Client: The target is a DUF4288 domain-containing protein from Leptolyngbyaceae, possibly just one domain of it.

Target sequence: MQEQLASYQTAKITVLVSAAFSLCMYEIHVLRASAEAVESDERYPLGERYPITILSRQPEGEETDYELAAERAFLAGWDDFEFDITRALVVASEKEHLISDEILAEAFRHALFNEAAVVVYTNSLSDSE

Starting minibinder, 84 residues: MERFRRRRARDGEDADIYVELVRRSALRRAFRRLLFRANQMARRPGGREEALFLFELILDLFRDRASPEDLELLRRLYRRVRAR

Co-folded model of the target and the binder:
Amino acid sequence: MQEQLASYQTAKITVLVSAAFSLCMYEIHVLRASAEAVESDERYPLGERYPITILSRQPEGEETDYELAAERAFLAGWDDFEFDITRALVVASEKEHLISDEILAEAFRHALFNEAAVVVYTNSLSDSE
Amino acid sequence: MERFRRRRARDGEDADIYVELVRRSALRRAFRRLLFRANQMARRPGGREEALFLFELILDLFRDRASPEDLELLRRLYRRVRAR
Repeated sequence: MQEQLASYQTAKITVLVSAAFSLCMYEIHVLRASAEAVESDERYPLGERYPITILSRQPEGEETDYELAAERAFLAGWDDFEFDITRALVVASEKEHLISDEILAEAFRHALFNEAAVVVYTNSLSDSE
Repeated sequence: MERFRRRRARDGEDADIYVELVRRSALRRAFRRLLFRANQMARRPGGREEALFLFELILDLFRDRASPEDLELLRRLYRRVRAR
């Protein structure tokens, strides 16, 4: 009885501490999509669709929240998302140094500090299959 | 309201890269979140009229406080939903 109670309390404390650390740690969900420009910008005519990457900060260990990512990208002037769920990637906050692309690395830092970042890819004439 | 935009010259790479800072005032963020919710409501079956009502409420609440750019976004979304 006393041995079972102590074991239960130990397991409960372990779960609480693990949950607390999860809530304190972040990871970035790197999501590929196409989306429509819905805010005036000389570079992005209204209604045109562009491939984008949404970097969305979530607590460590959570499943990707596409609605949250969509809301965050909408705040940045994007709408009507078509996500490619097969290309989603999760990057832990301490692994920024593994990102070799300078623009993605900067977007990663921005997302860690400000919850999200959006990278927009304009077409290249050399982009073909 | 500030947007950070970056363009990098690259050999054979994608063209312009844009990093949007989501560091808007609390008021601007609240306004756009409400627009997002109304816009999502409009996409649900039977949600068109409720969404139009929500857009009208948002406009009434924020008319004197939202930026001209944000109000124009609201109006474009409203017109798009109304035309459905």

What is the site like?

Consultant: It spans helices, strands and loops, mixing hydrophobic patches with many acidic side chains. All structures and binding outcomes here are computed predictions, not measurements. Each variant is compared with the incumbent, the best design so far.

Client: What does D16G do, in the loop before the binder's first strand?

Consultant: The modelled interface is essentially unchanged. D16 makes a backbone hydrogen bond to target T122, whereas glycine only grazes target V120 and Y121. That bond seems dispensable, but the starting design stays.

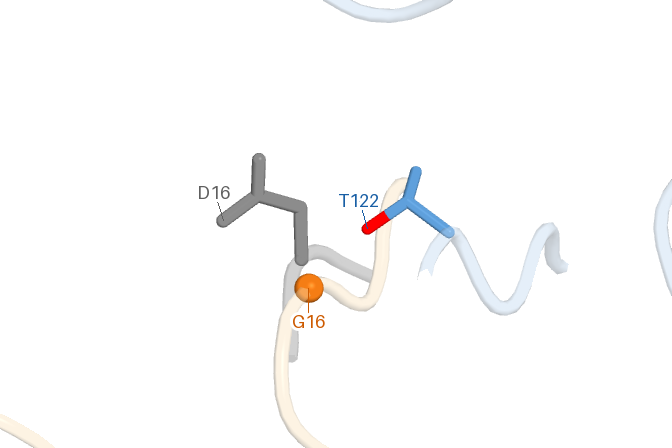
D16G near target T122, with the old side chain gray, the new one orange and target residues blue. These views use one predicted model apiece and draw its polar contacts as dashes; the text follows the consensus of the predictions, so the two can differ.

Client: And Y18L in that strand, with F36E in the first helix?

Consultant: The modelled interface deteriorates sharply, and no reliable pose emerges. Y18 packs against target R43, Y44 and V120 and pairs backbones with V120, while F36 lies on target E67, A70, E71 and F74. Losing the rings and putting a carboxylate among glutamates could both hurt, so neither substitution takes the blame alone.

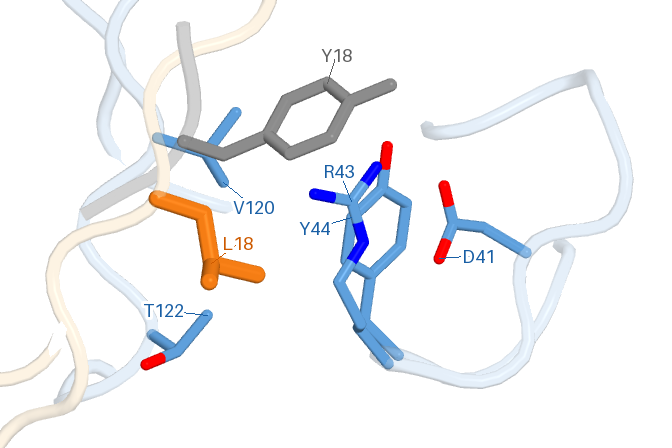
Y18L with target D41, R43, Y44, V120 and T122.

Client: What about D14M in the loop and R33W in the first helix?

Consultant: The modelled interface deteriorates greatly, leaving the binder's placement uncertain. D14 only brushes target Y121, while R33 rests on target E71 and L75. Tryptophan may suit that acidic edge poorly, though its effect is not isolated.

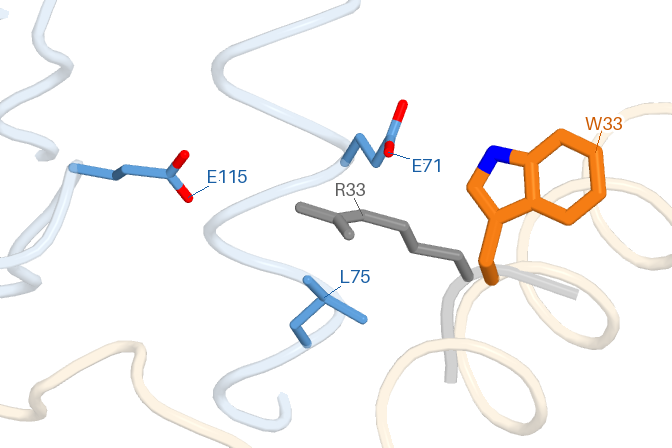
R33W with target E71, L75 and E115.

Client: How does E20D in the strand fare with R76N in the third helix?

Consultant: The modelled interface holds level. E20 packs on target A76 and pairs backbones with V118, contacts the shorter aspartate loses. Binder N76 still meets target L46 but gives up arginine's hydrogen bond to the V38 backbone. New contacts, including binder Y18 bonding to target D41, may compensate.

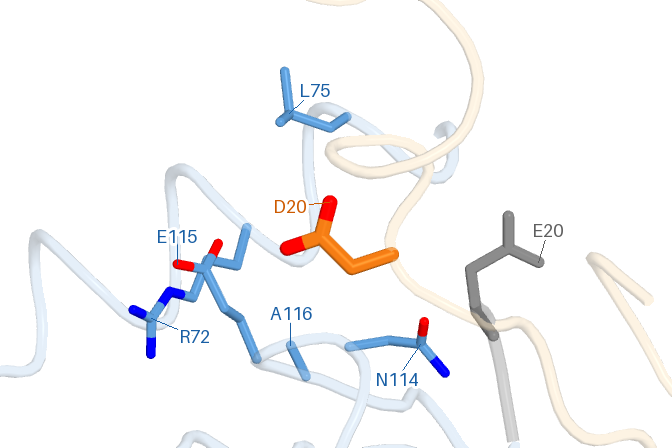
E20D with target R72, L75 and A116, the old binder laid onto the new pose.

Client: And R23D in a loop, plus R29L in the first helix?

Consultant: There is no real change in the modelled interface. R23 skims target N114 and R29 skims L75 and E115, so little seems at stake. Aspartate finds no lasting partner, and leucine only brushes L75.

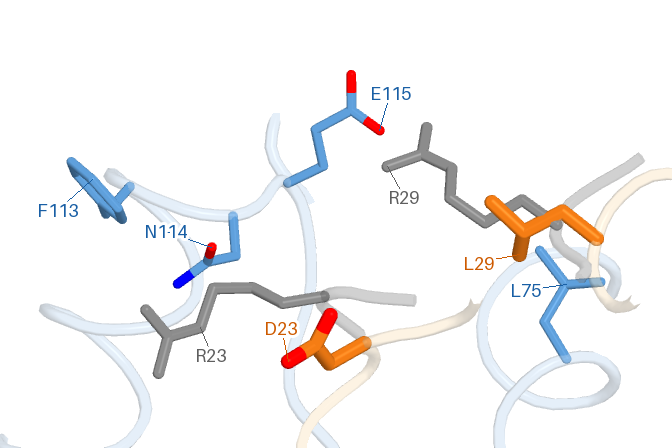
R29L and R23D with target L75, F113, N114 and E115.

Client: What happens with R76Y?

Consultant: The modelled interface improves, making this the incumbent. Arginine bonds to the target V38 backbone and packs on L46, whereas tyrosine packs on both and hydrogen-bonds to target E36. A ring with a polar tip plausibly suits hydrophobic residues bordered by an acid. Binder R80 also gains a salt bridge to target D79.

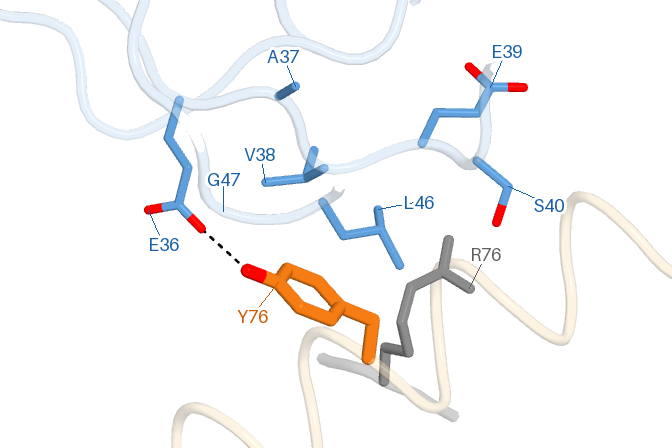
R76Y with target E36, V38 and L46.

Client: Then Y76D with R80W, in the same helix?

Consultant: A large deterioration of the modelled interface follows, with no dependable pose. The pair removes tyrosine's packing and hydrogen bond, along with R80's salt bridges to target E36 and D79. Aspartate may also repel E36, but the effects cannot be separated.

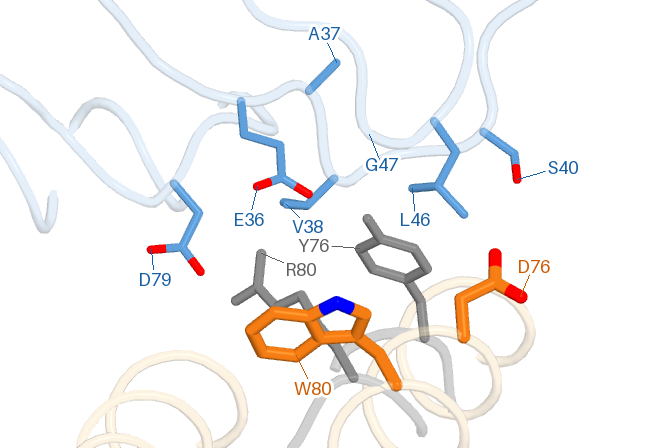
Y76D and R80W with target E36, V38, L46 and D79.

Client: What about R32F, in the first helix?

Consultant: The modelled interface deteriorates severely. R32 forms a salt bridge with target E39, hydrogen-bonds to the L75 backbone and packs on L75. Phenylalanine packs on target F74 and L75 but can make neither polar bond, which suggests those bonds matter more than added hydrophobic contact.

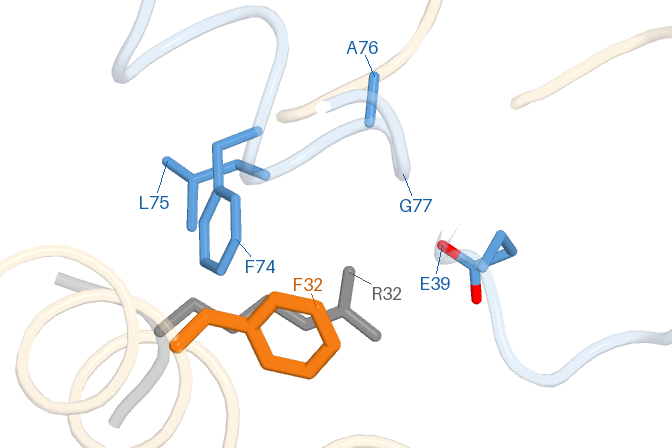
R32F with target E39, F74 and L75.

Client: And R6E in the opening loop, with R28K in the first helix?

Consultant: The modelled interface stays about the same. R6 has no persistent partner in the incumbent, and glutamate sits near the like charge of target E106, apparently at little cost. R28 merely grazes target E39, and lysine makes no stable contact.

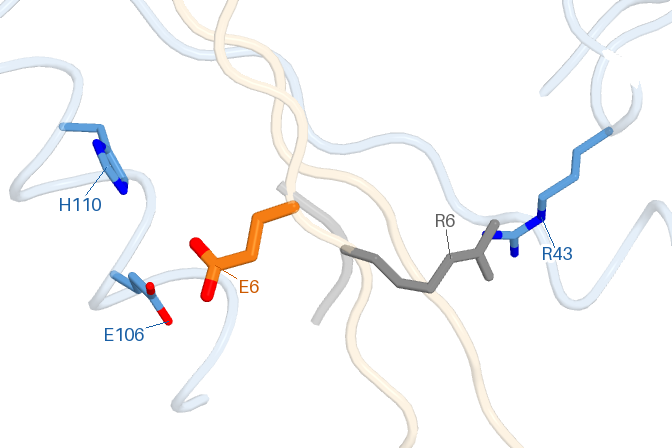
R6E with target R43, E106 and H110.

Client: What does A9Q do in that loop?

Consultant: It leaves the modelled interface much as it is. Neither alanine nor glutamine keeps contact with the target, which probably explains the tolerance.

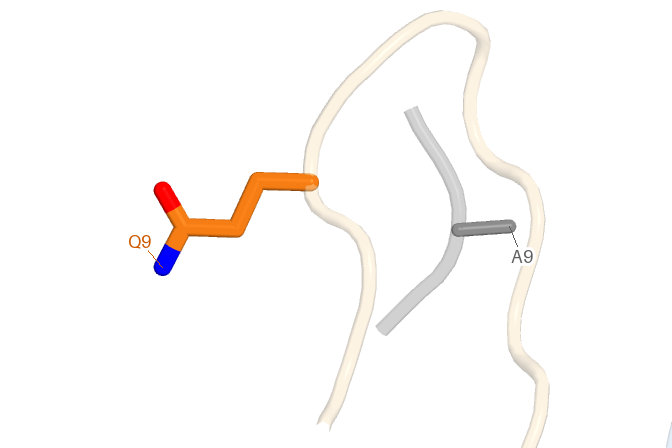
A9Q, the old binder laid onto the new pose, with no target residue close enough to draw.

Client: Suppose R23D is combined with R32F?

Consultant: The modelled interface deteriorates heavily. R23 packs on target N114 in this incumbent, and aspartate loses that contact. Phenylalanine again forfeits the bonds to target E39 and L75. R32F alone does comparable damage, so it is the likely cause.

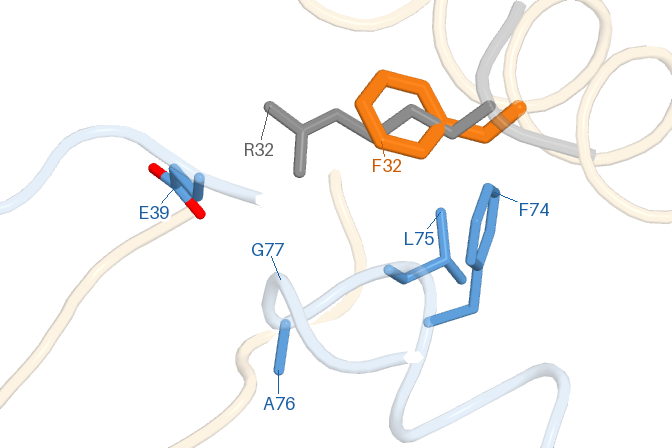
R32F, from the variant with R23D, beside target E39, F74 and L75.

Client: How about R33I?

Consultant: The modelled interface deteriorates. Arginine and isoleucine both make only glancing contact with target E71 and L75 here, so the contacts do not explain it. Losing positive charge near E71 is one possibility.

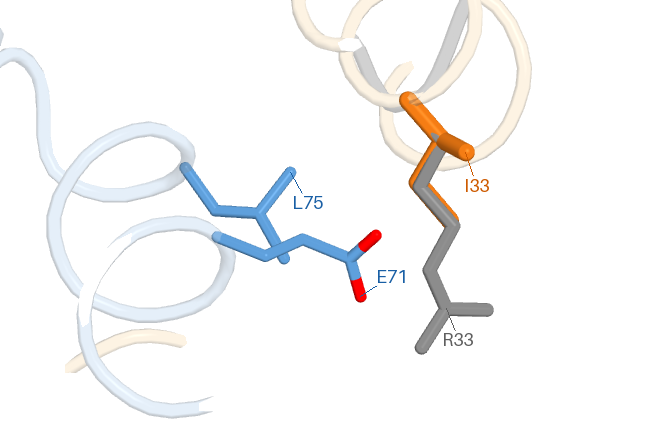
R33I with target E71 and L75.

Client: And R3W with R7Q, both in the opening loop?

Consultant: No appreciable shift appears in the modelled interface. Tryptophan packs on target H110 where R3 has no regular partner, while glutamine loses R7's packing on target I103. The changes may cancel, or both may matter little.

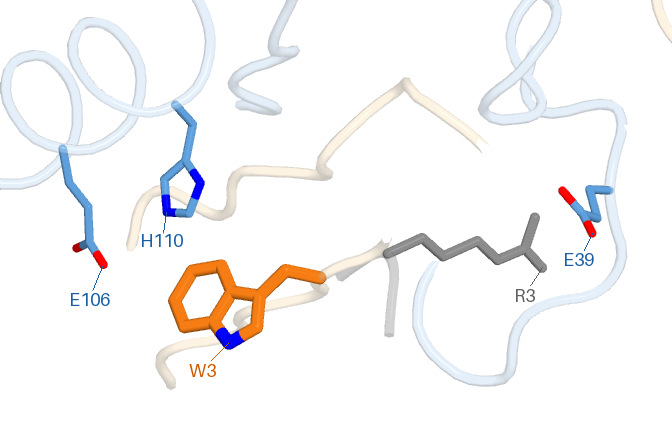
R3W with target E39, E106 and H110.

Client: What comes of R28D with R32S?

Consultant: The modelled interface deteriorates. Aspartate swaps R28's faint contact with target E39 for one with L75. Serine only skims target E71, F74 and L75, losing R32's salt bridge and hydrogen bond. That fits the phenylalanine result, though R28D may contribute.

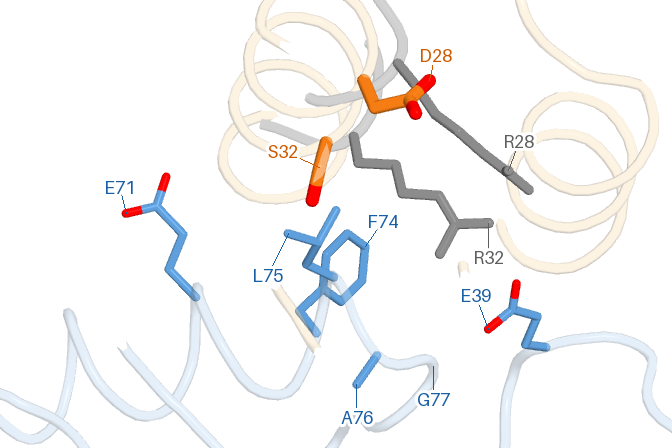
R32S and R28D with target E39, E71, F74 and L75.

Client: And R33Y?

Consultant: This makes the modelled interface deteriorate, even though tyrosine packs on target E71, which arginine only brushes. Every replacement tried here removes the positive charge and appears in a poorer variant, so attraction to the acidic surface may count for more than packing.

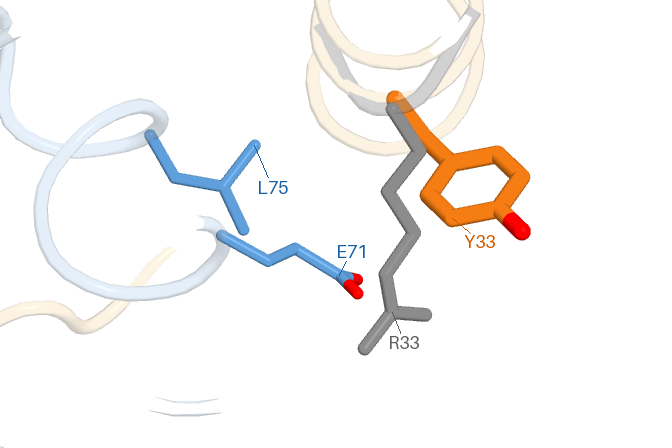
R33Y with target E71 and L75.

Client: What about V19I in the strand, with R43K in the first helix?

Consultant: The modelled interface improves, and this becomes the incumbent. V19 has no steady contact at this stage, while the larger isoleucine just reaches target A117 and V118. Binder K43 keeps arginine's salt bridges to target D79 and D80, and binder R80 gains one to D80. These small shifts do not show which substitution helps.

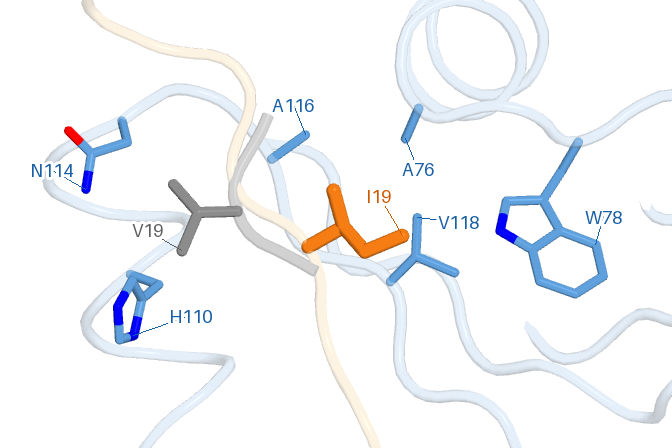
V19I with target H110, A116 and V118.

Client: And L73M with R80K, in the third helix?

Consultant: An improvement in the modelled interface results, so both are carried forward. L73 packs on target V38, and the longer, flexible methionine reaches F74 as well. Lysine packs on target E36 and keeps that salt bridge, while arginine's bridges to D79 and D80 go. Fuller hydrophobic packing may outweigh the loss, but neither substitution is tested alone.

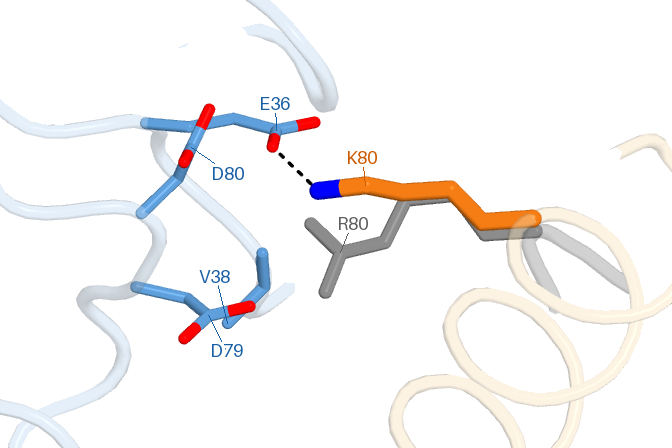
R80K with target E36, V38, D79 and D80.

Client: Which design is best overall?

Consultant: The one carrying V19I, R43K, L73M, R76Y and R80K. Its modelled interface improves greatly on the start and is confidently predicted.

Final sequence: MERFRRRRARDGEDADIYIELVRRSALRRAFRRLLFRANQMAKRPGGREEALFLFELILDLFRDRASPEDLEMLRYLYRKVRAR

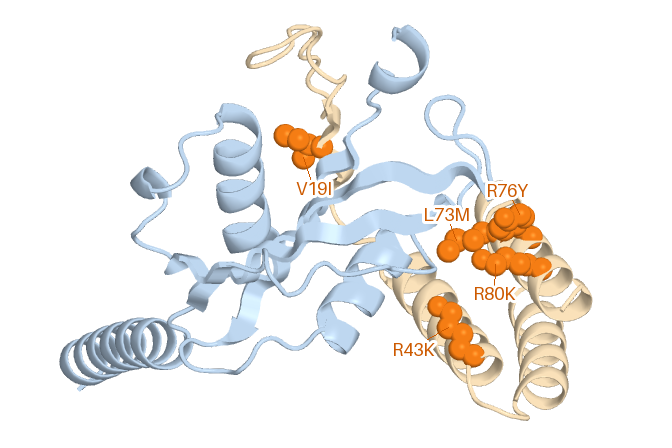
The final complex, target pale blue and binder pale orange, with side chains that differ from the start as orange spheres.

Client: So what does this target want from a binder?

Consultant: The predictions favor hydrophobic packing edged with positive charge. The binder's strand pairs backbones with target V118 and V120 through positions 20 and 18. Its Y18 lies on target R43 and Y44, and its I17 and I19 meet target I103. Binder L35, F36, M73 and L77 cover target F74, with the latter two also on V38. Tyrosine at binder position 76, the only isolated gain, covers target V38 and L46 and bonds to E36.

Around that core, the predictions favor arginine at binder position 32, for target E39 and the L75 backbone, and at 33, which bridges to E71 in the final model. Lysines at binder positions 43 and 80 face target D79 and E36. Avoid uncharged replacements at 32 and 33, and be wary of acids at 36 and 76, although that evidence comes from paired substitutions. The opening loop tolerates the changes tried at 3, 6, 7 and 9, with no predicted gain.